# Substitutions in a minibinder against a cyclophilin-like protein

The target is a cyclophilin-like domain-containing protein from Sutterellaceae.

Target sequence: MTDFIRFTAGGRTFKVELADTPAARAFRKVLPAKLPMLELNGNEKYFHFRDRTFPAAPAVHAKAGDVMLYQDDYVVIFYMTPENSPYTYTRIGRVTDTKDLIRALGSGNVDVSWE

Starting binder sequence: SKEERKEKFEKIKEQIKEKIGDNLKKFTSKEIAEIIKELLKENGMEELYEKYKKAYEENPQDMNLIALQLLEALQLGDFKEFEKIEKKIDKLVQ

Here is the predicted structure of the unmutated complex.
Amino acid sequence: MTDFIRFTAGGRTFKVELADTPAARAFRKVLPAKLPMLELNGNEKYFHFRDRTFPAAPAVHAKAGDVMLYQDDYVVIFYMTPENSPYTYTRIGRVTDTKDLIRALGSGNVDVSWE
Amino acid sequence: SKEERKEKFEKIKEQIKEKIGDNLKKFTSKEIAEIIKELLKENGMEELYEKYKKAYEENPQDMNLIALQLLEALQLGDFKEFEKIEKKIDKLVQ
Repeated sequence: MTDFIRFTAGGRTFKVELADTPAARAFRKVLPAKLPMLELNGNEKYFHFRDRTFPAAPAVHAKAGDVMLYQDDYVVIFYMTPENSPYTYTRIGRVTDTKDLIRALGSGNVDVSWE
Repeated sequence: SKEERKEKFEKIKEQIKEKIGDNLKKFTSKEIAEIIKELLKENGMEELYEKYKKAYEENPQDMNLIALQLLEALQLGDFKEFEKIEKKIDKLVQ
């Protein structure tokens, strides 16, 4: 079943097509959530869940537009493809239209409302 | 000793408040990593400083995340978590 969530940052809302993974289903269940997401390496914004985990099955490399689980307790928005990264991630979803995504997320840490 | 390391942790925690305060949004992950490195050296965590420096030279993107994880532990005053993150550095330099 294809399903969607969305996030809002910088006054703009982005639709995310959920992957058919246990992580995507579990992440949807914690929404709505306002997450203070941290900038990392010019590629991604992440939030570290300290008191819960998600079903991890890392299998794929990240690309710009992906929403991923790192390890079992980090949700990650990739707005740039990480170059030469050896890491694999568990799919949560993918932003369906990445126009203005980089601008909306900004260059630093950002509050992201998920629903 | 663990007691000595915890005392150094507490000094670094207070210095983080001074250097970063409420202005985390104004720092890149690389800048945070440099601040952590300097504080490790200045407060006599010499063994960790050397490992951190070597790990950063060899794995800068990994260490940018580790630096943010160390900052998180410092801001929360969570010495046990700080110790867990130190073990991640050990793995990078092996």

Every structure and binding outcome described here is predicted by computation, and none is measured.

(1) The first mutant carries Gln69→Met in helix 4 of the binder, where glutamine hydrogen-bonds to the target's Tyr74. It is predicted to bind far more weakly than its parent, the starting design. No reliable binding arrangement emerges. Methionine is similar in length but lacks the amide, which suggests that the polar contact matters.

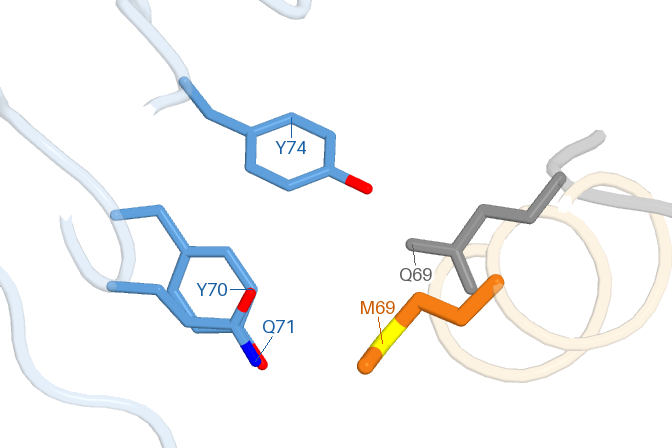
Gln69→Met near target Tyr70, Gln71 and Tyr74, with the old side chain gray, the new one orange and target residues blue. Only one of the repeated predictions is pictured each time, with dashes for its possible hydrogen bonds; the text counts only contacts that most of the models share.

(2) Leu65→Met alters a helix 4 residue that rests against the target's Leu40, Tyr46 and Tyr70. Binding is expected to fall sharply. The binder no longer docks convincingly, so hydrophobicity alone seems insufficient: this patch may need leucine's compact, branched shape.

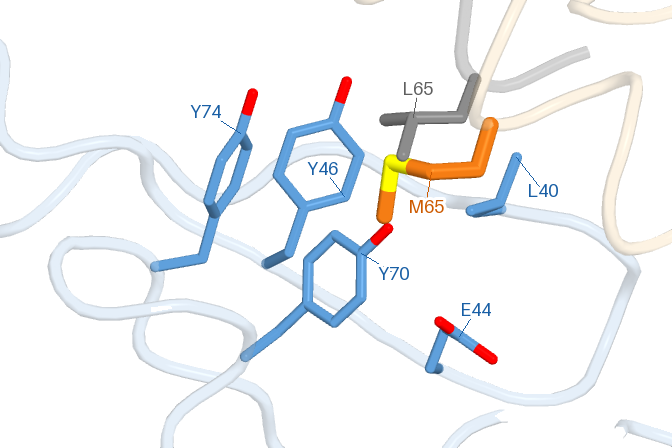
Leu65→Met among target Leu40, Tyr46, Tyr70 and Tyr74.

(3) Asn64→Asp changes the helix 4 residue whose side chain hydrogen-bonds to Asn41 in a target loop. The modelled mutant engages the target much less tightly than the parent does, and its placement is uncertain. Aspartate keeps the shape but trades a hydrogen-bond donor for a negative charge, and either change could be responsible.

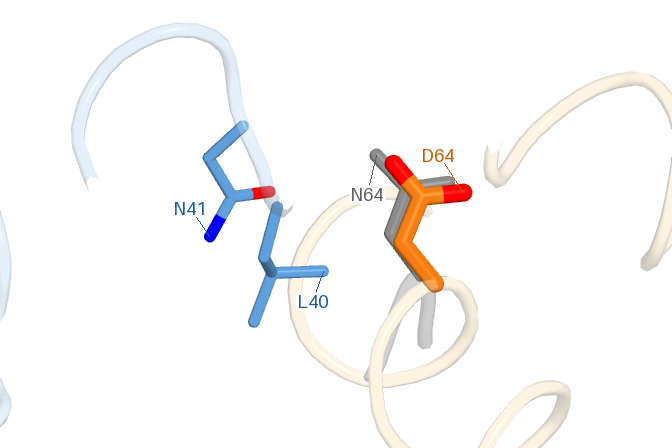
Asn64→Asp beside target Leu40 and Asn41.

(4) Gln69→Asn shortens the binder's partner for target Tyr74 by one methylene. The mutant shows greatly reduced predicted binding, with no well-defined complex. Taken with the methionine result, this suggests that the position needs both a polar group and the reach to deliver it.

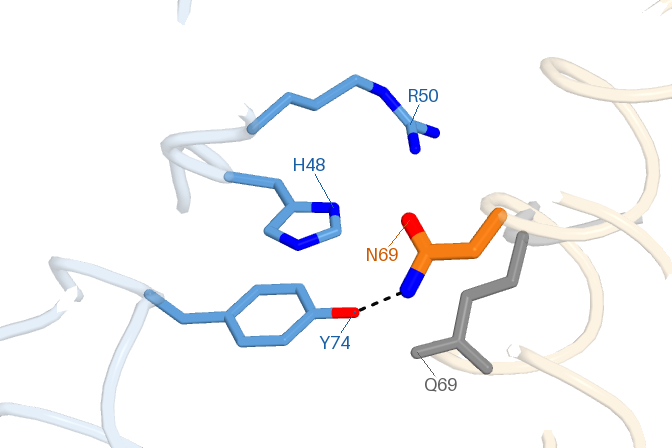
Gln69→Asn near target His48, Arg50 and Tyr74.

(5) Leu68→Gly removes a helix 4 side chain that lies against Tyr46 on a target strand. Set against the parent, its computed binding is far inferior. No dependable interface forms, probably because glycine both leaves the aromatic ring uncovered and loosens the helix.

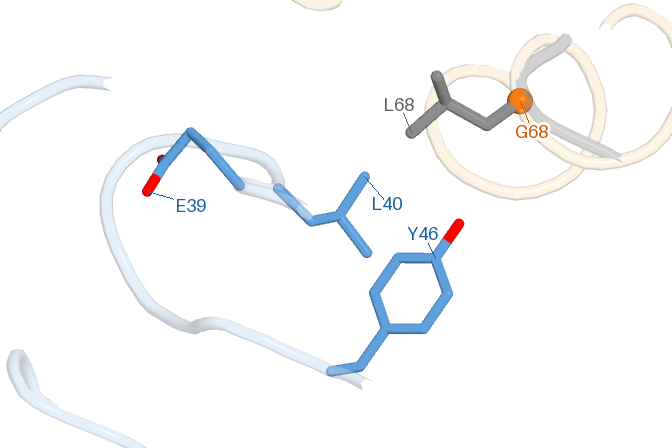
Leu68→Gly, laid onto the parent's pose, near target Glu39, Leu40 and Tyr46.

(6) Leu65→Gly deletes the binder side chain that meets target Leu40, Tyr46 and Tyr70. The predicted direction of binding is steeply downward, and the binder finds no settled position. As with methionine, the likely cause is loss of leucine's fit, here compounded by a more flexible backbone.

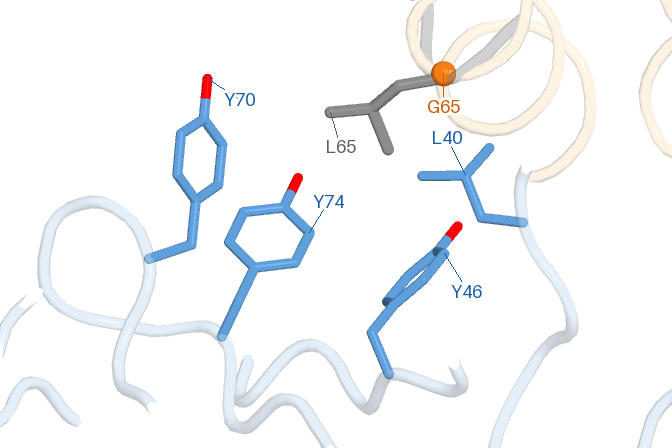
Leu65→Gly, laid onto the parent's pose, among target Leu40, Tyr46, Tyr70 and Tyr74.

(7) Leu76→Glu places an acid in helix 4 where leucine leans on the target's Arg50. This mutant is predicted to bind much more weakly than the parent. Although a salt bridge looks possible, no credible complex appears. Arg50 already pairs with the binder's Glu72, and may be better served here by a packing surface than by another charge.

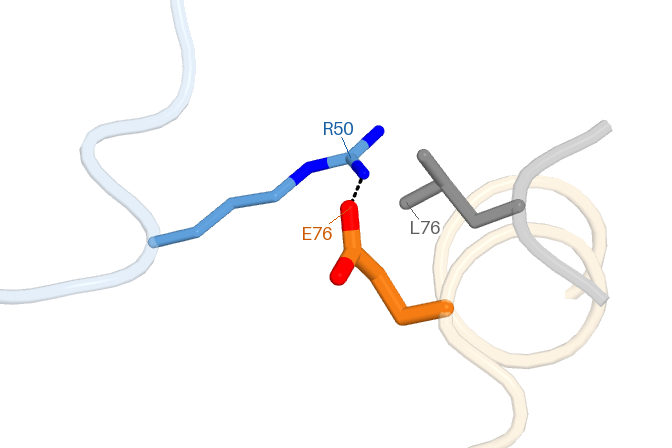
Leu76→Glu beside target Arg50.

(8) Ser29→Lys lengthens a helix 2 residue that only grazes the target's Glu39, Leu40 and Asn41. Binding is expected to drop steeply, and the docking becomes uncertain. Despite the nearby glutamate, a long, charged side chain may be hard to accommodate against Leu40 and Asn41.

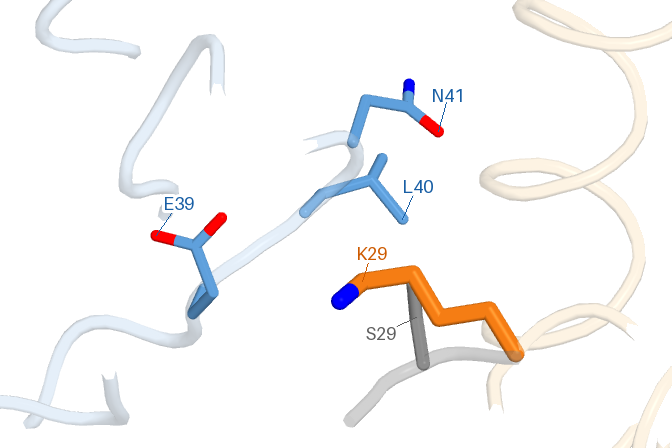
Ser29→Lys near target Glu39, Leu40 and Asn41.

(9) Leu76→Tyr puts an aromatic ring where the binder's leucine contacts target Arg50. In the prediction, this binder engages the target far more tightly than the parent does, and it becomes the new parent. Tyr76 still lies against Arg50, while the binder's Glu72 gains packing against target His48. A ring plausibly suits arginine's flat, cationic group better than an aliphatic chain does.

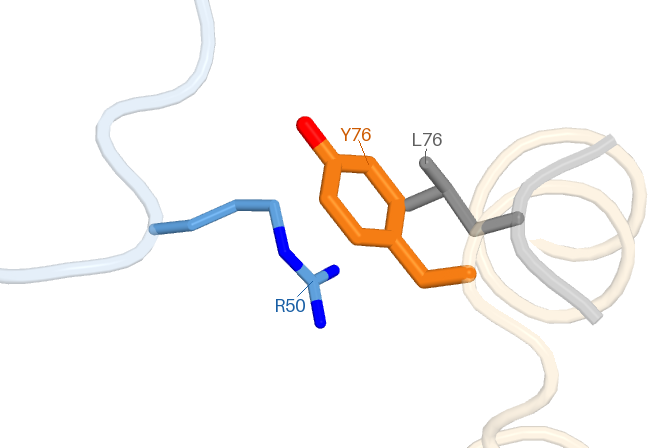
Leu76→Tyr beside target Arg50.

(10) Glu72→Tyr, made with Tyr76 in place, replaces a helix 4 residue that nestles against target His48 and Arg50, hydrogen-bonding to the first and forming a salt bridge with the second. The mutant shows greatly reduced computed binding and no trustworthy pose. Tyrosine cannot supply the charge, and its bulk may crowd the site.

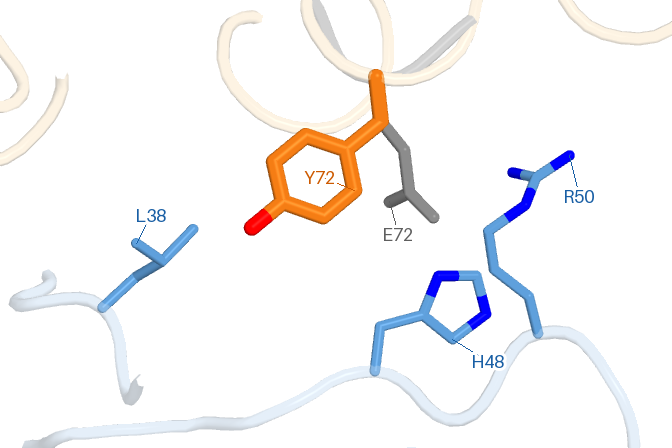
Glu72→Tyr, laid onto the parent's pose, near target Leu38, His48 and Arg50.

(11) Asp62→Tyr changes a residue early in helix 4 that touches and hydrogen-bonds to Tyr87 in a target loop. Compared with the parent, its predicted binding is far inferior. The new ring still contacts Tyr87, but the hydrogen bond is gone, suggesting that packing cannot replace the carboxylate's polar interaction.

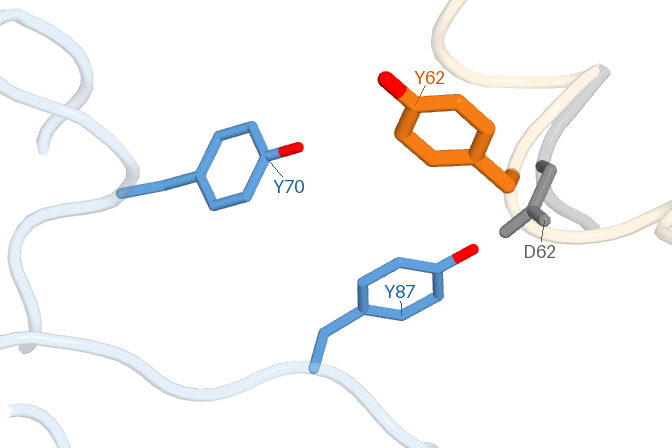
Asp62→Tyr near target Tyr70 and Tyr87.

(12) Lys25→Tyr alters a binder loop residue that forms a salt bridge with the target's Asp111. Predicted binding moves sharply downward, with no clear docking arrangement. A neutral ring cannot make the ion pair, which appears to be an important anchor outside helix 4.

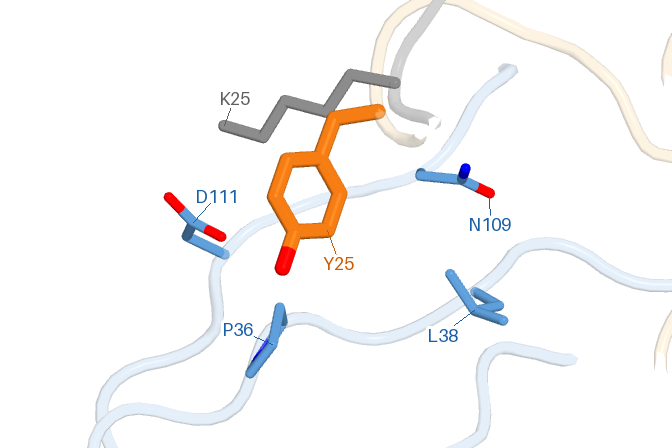
Lys25→Tyr near target Pro36, Leu38, Asn109 and Asp111.

(13) Glu72→Asn puts a shorter, neutral amide in place of the binder acid that links target His48 and Arg50. The mutant is computed to bind far more weakly than the parent. Its contacts cannot be assigned reliably, but loss of both charge and reach is a reasonable explanation.

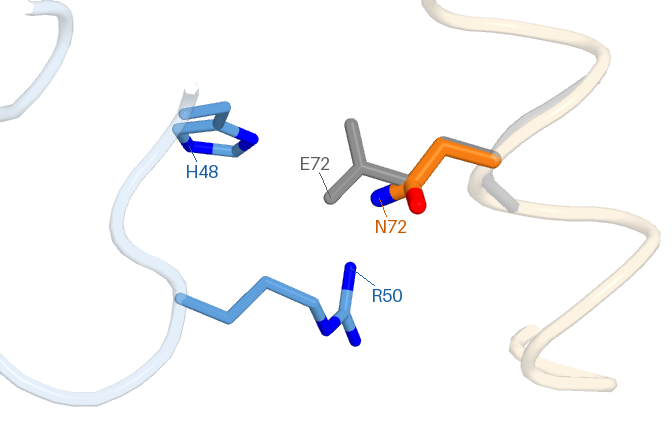
Glu72→Asn, laid onto the parent's pose, beside target His48 and Arg50.

(14) Lys25→Pro replaces the loop lysine paired with target Asp111. Binding is expected to fall a long way, and no convincing complex forms. Proline may distort the loop, although the missing positive charge would account for both this result and that of tyrosine.

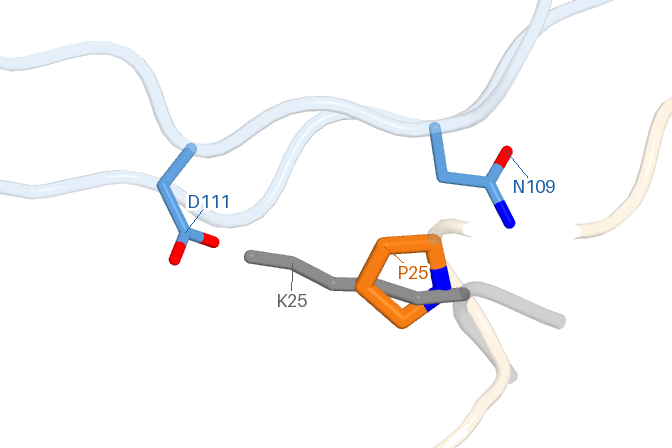
Lys25→Pro near target Asn109 and Asp111.

(15) Ser29→Gln extends the helix 2 serine that skims target Glu39, Leu40 and Asn41. The modelled binder engages the target more tightly than the parent does and becomes the parent, carrying both Gln29 and Tyr76. Gln29 settles against Leu40 and hydrogen-bonds to the backbone of Asn41. Its neutral amide apparently reaches a partner that serine cannot.

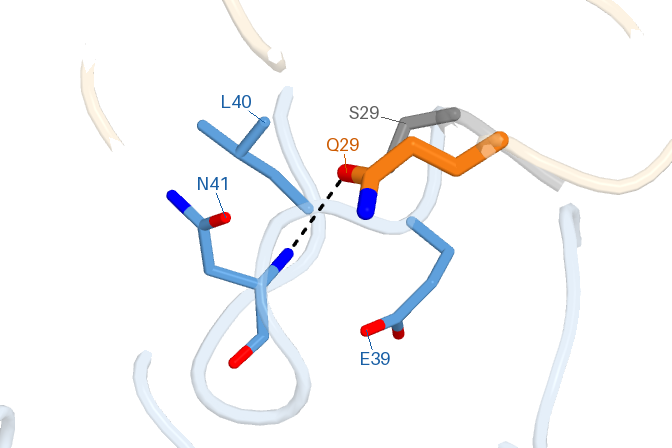
Ser29→Gln near target Glu39, Leu40 and Asn41.

(16) Gln29→Leu exchanges that glutamine, with its contacts to target Leu40 and the Asn41 backbone, for a hydrocarbon. The mutant shows much reduced predicted binding and an ill-defined pose. Leucine could in principle pack here but cannot make the side-chain hydrogen bond. Together with lysine, it points to a preference for an uncharged polar group.

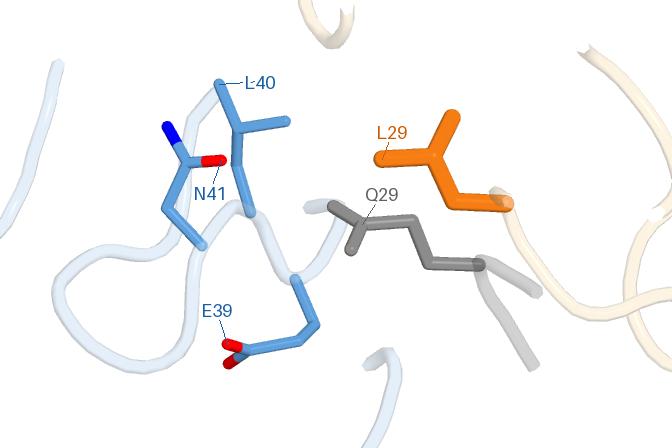
Gln29→Leu near target Glu39, Leu40 and Asn41.

(17) Glu72→Asp keeps the charge but shortens the binder's link to target His48 and Arg50. Set beside the parent, its computed binding is far poorer, with no secure placement. Charge alone seems insufficient, and glutamate's length is probably needed to meet both partners.

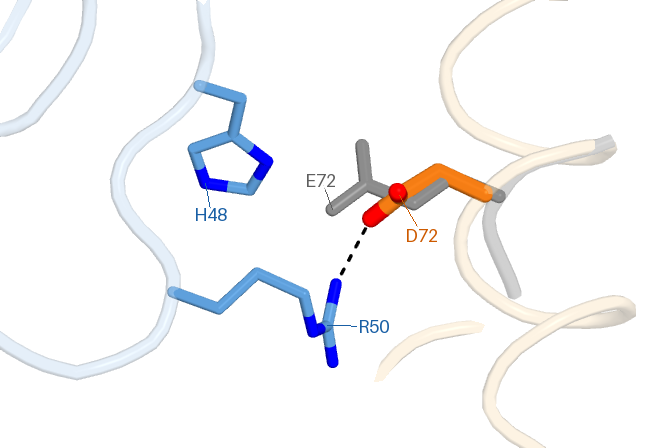
Glu72→Asp beside target His48 and Arg50.

(18) Asn64→Thr offers a hydroxyl where the binder's amide hydrogen-bonds to target Asn41. The expected direction of binding is strongly downward, and the interface is unresolved. Threonine is shorter and less suited to a helix. Since aspartate also fares badly, asparagine's particular bonding geometry seems to matter.

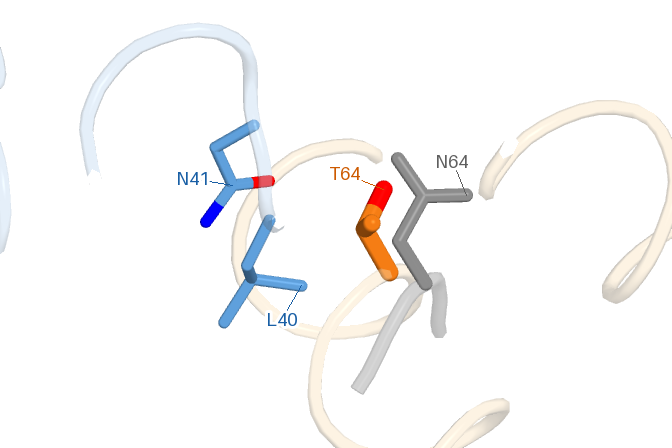
Asn64→Thr beside target Leu40 and Asn41.

(19) Gln61→Gly strips the side chain from a helix 4 residue that lies against target Asn41 and hydrogen-bonds to it through its own backbone. The mutant is predicted to bind far more weakly than the parent, and no reliable complex results. Glycine retains the backbone groups, so lost packing or added flexibility is the likelier cause.

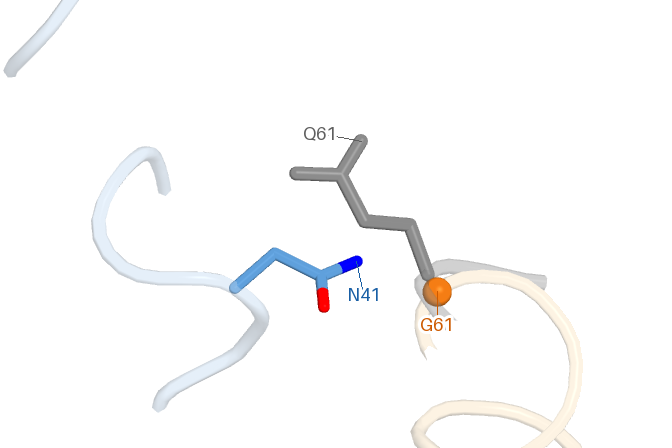
Gln61→Gly beside target Asn41.

The best design is mutant 15, which combines Leu76→Tyr with Ser29→Gln and is predicted to bind far better than the starting binder.

Final binder sequence: SKEERKEKFEKIKEQIKEKIGDNLKKFTQKEIAEIIKELLKENGMEELYEKYKKAYEENPQDMNLIALQLLEALQYGDFKEFEKIEKKIDKLVQ

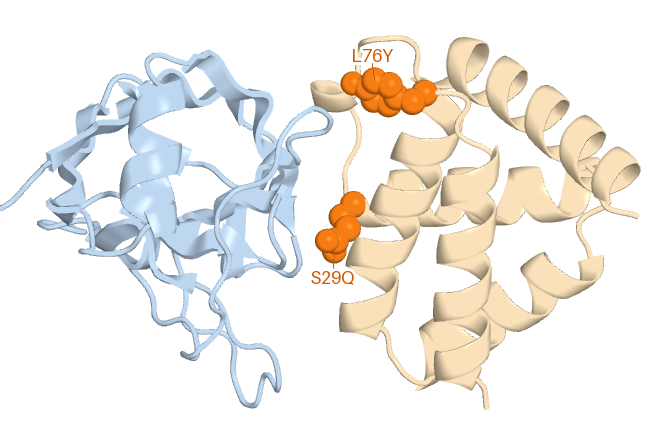
The final complex, with the target pale blue, the binder pale orange and the substituted Gln29 and Tyr76 side chains as orange spheres.

The predictions favor a binder whose helix 4 carries most of the interface. Leucines at binder positions 65 and 68 cover the target's Leu40 and Tyr46 patch. Around them, polar side chains of matching length pair with the target: Asp62 with Tyr87, Asn64 with Asn41, Gln69 with Tyr74, and Glu72 with His48 and Arg50. The binder's Gln61 adds packing and a backbone hydrogen bond at target Asn41, and tyrosine is the best residue tried at position 76, against target Arg50.

Outside that helix, the predictions favor a neutral amide at binder position 29, reaching the target's Asn41 backbone, and a positive charge at position 25, facing target Asp111. In the final model, binder Leu24 also contacts target Leu38 and Asn109, and binder Asp78 forms a salt bridge with target Arg50, though neither is tested by substitution. The changes to avoid are glycine in the contact helix, hydrophobic or aromatic replacements for the polar partners, and new charges at positions 29, 64 or 76. Even conservative exchanges, such as Leu65→Met, Gln69→Asn and Glu72→Asp, carry a large predicted cost.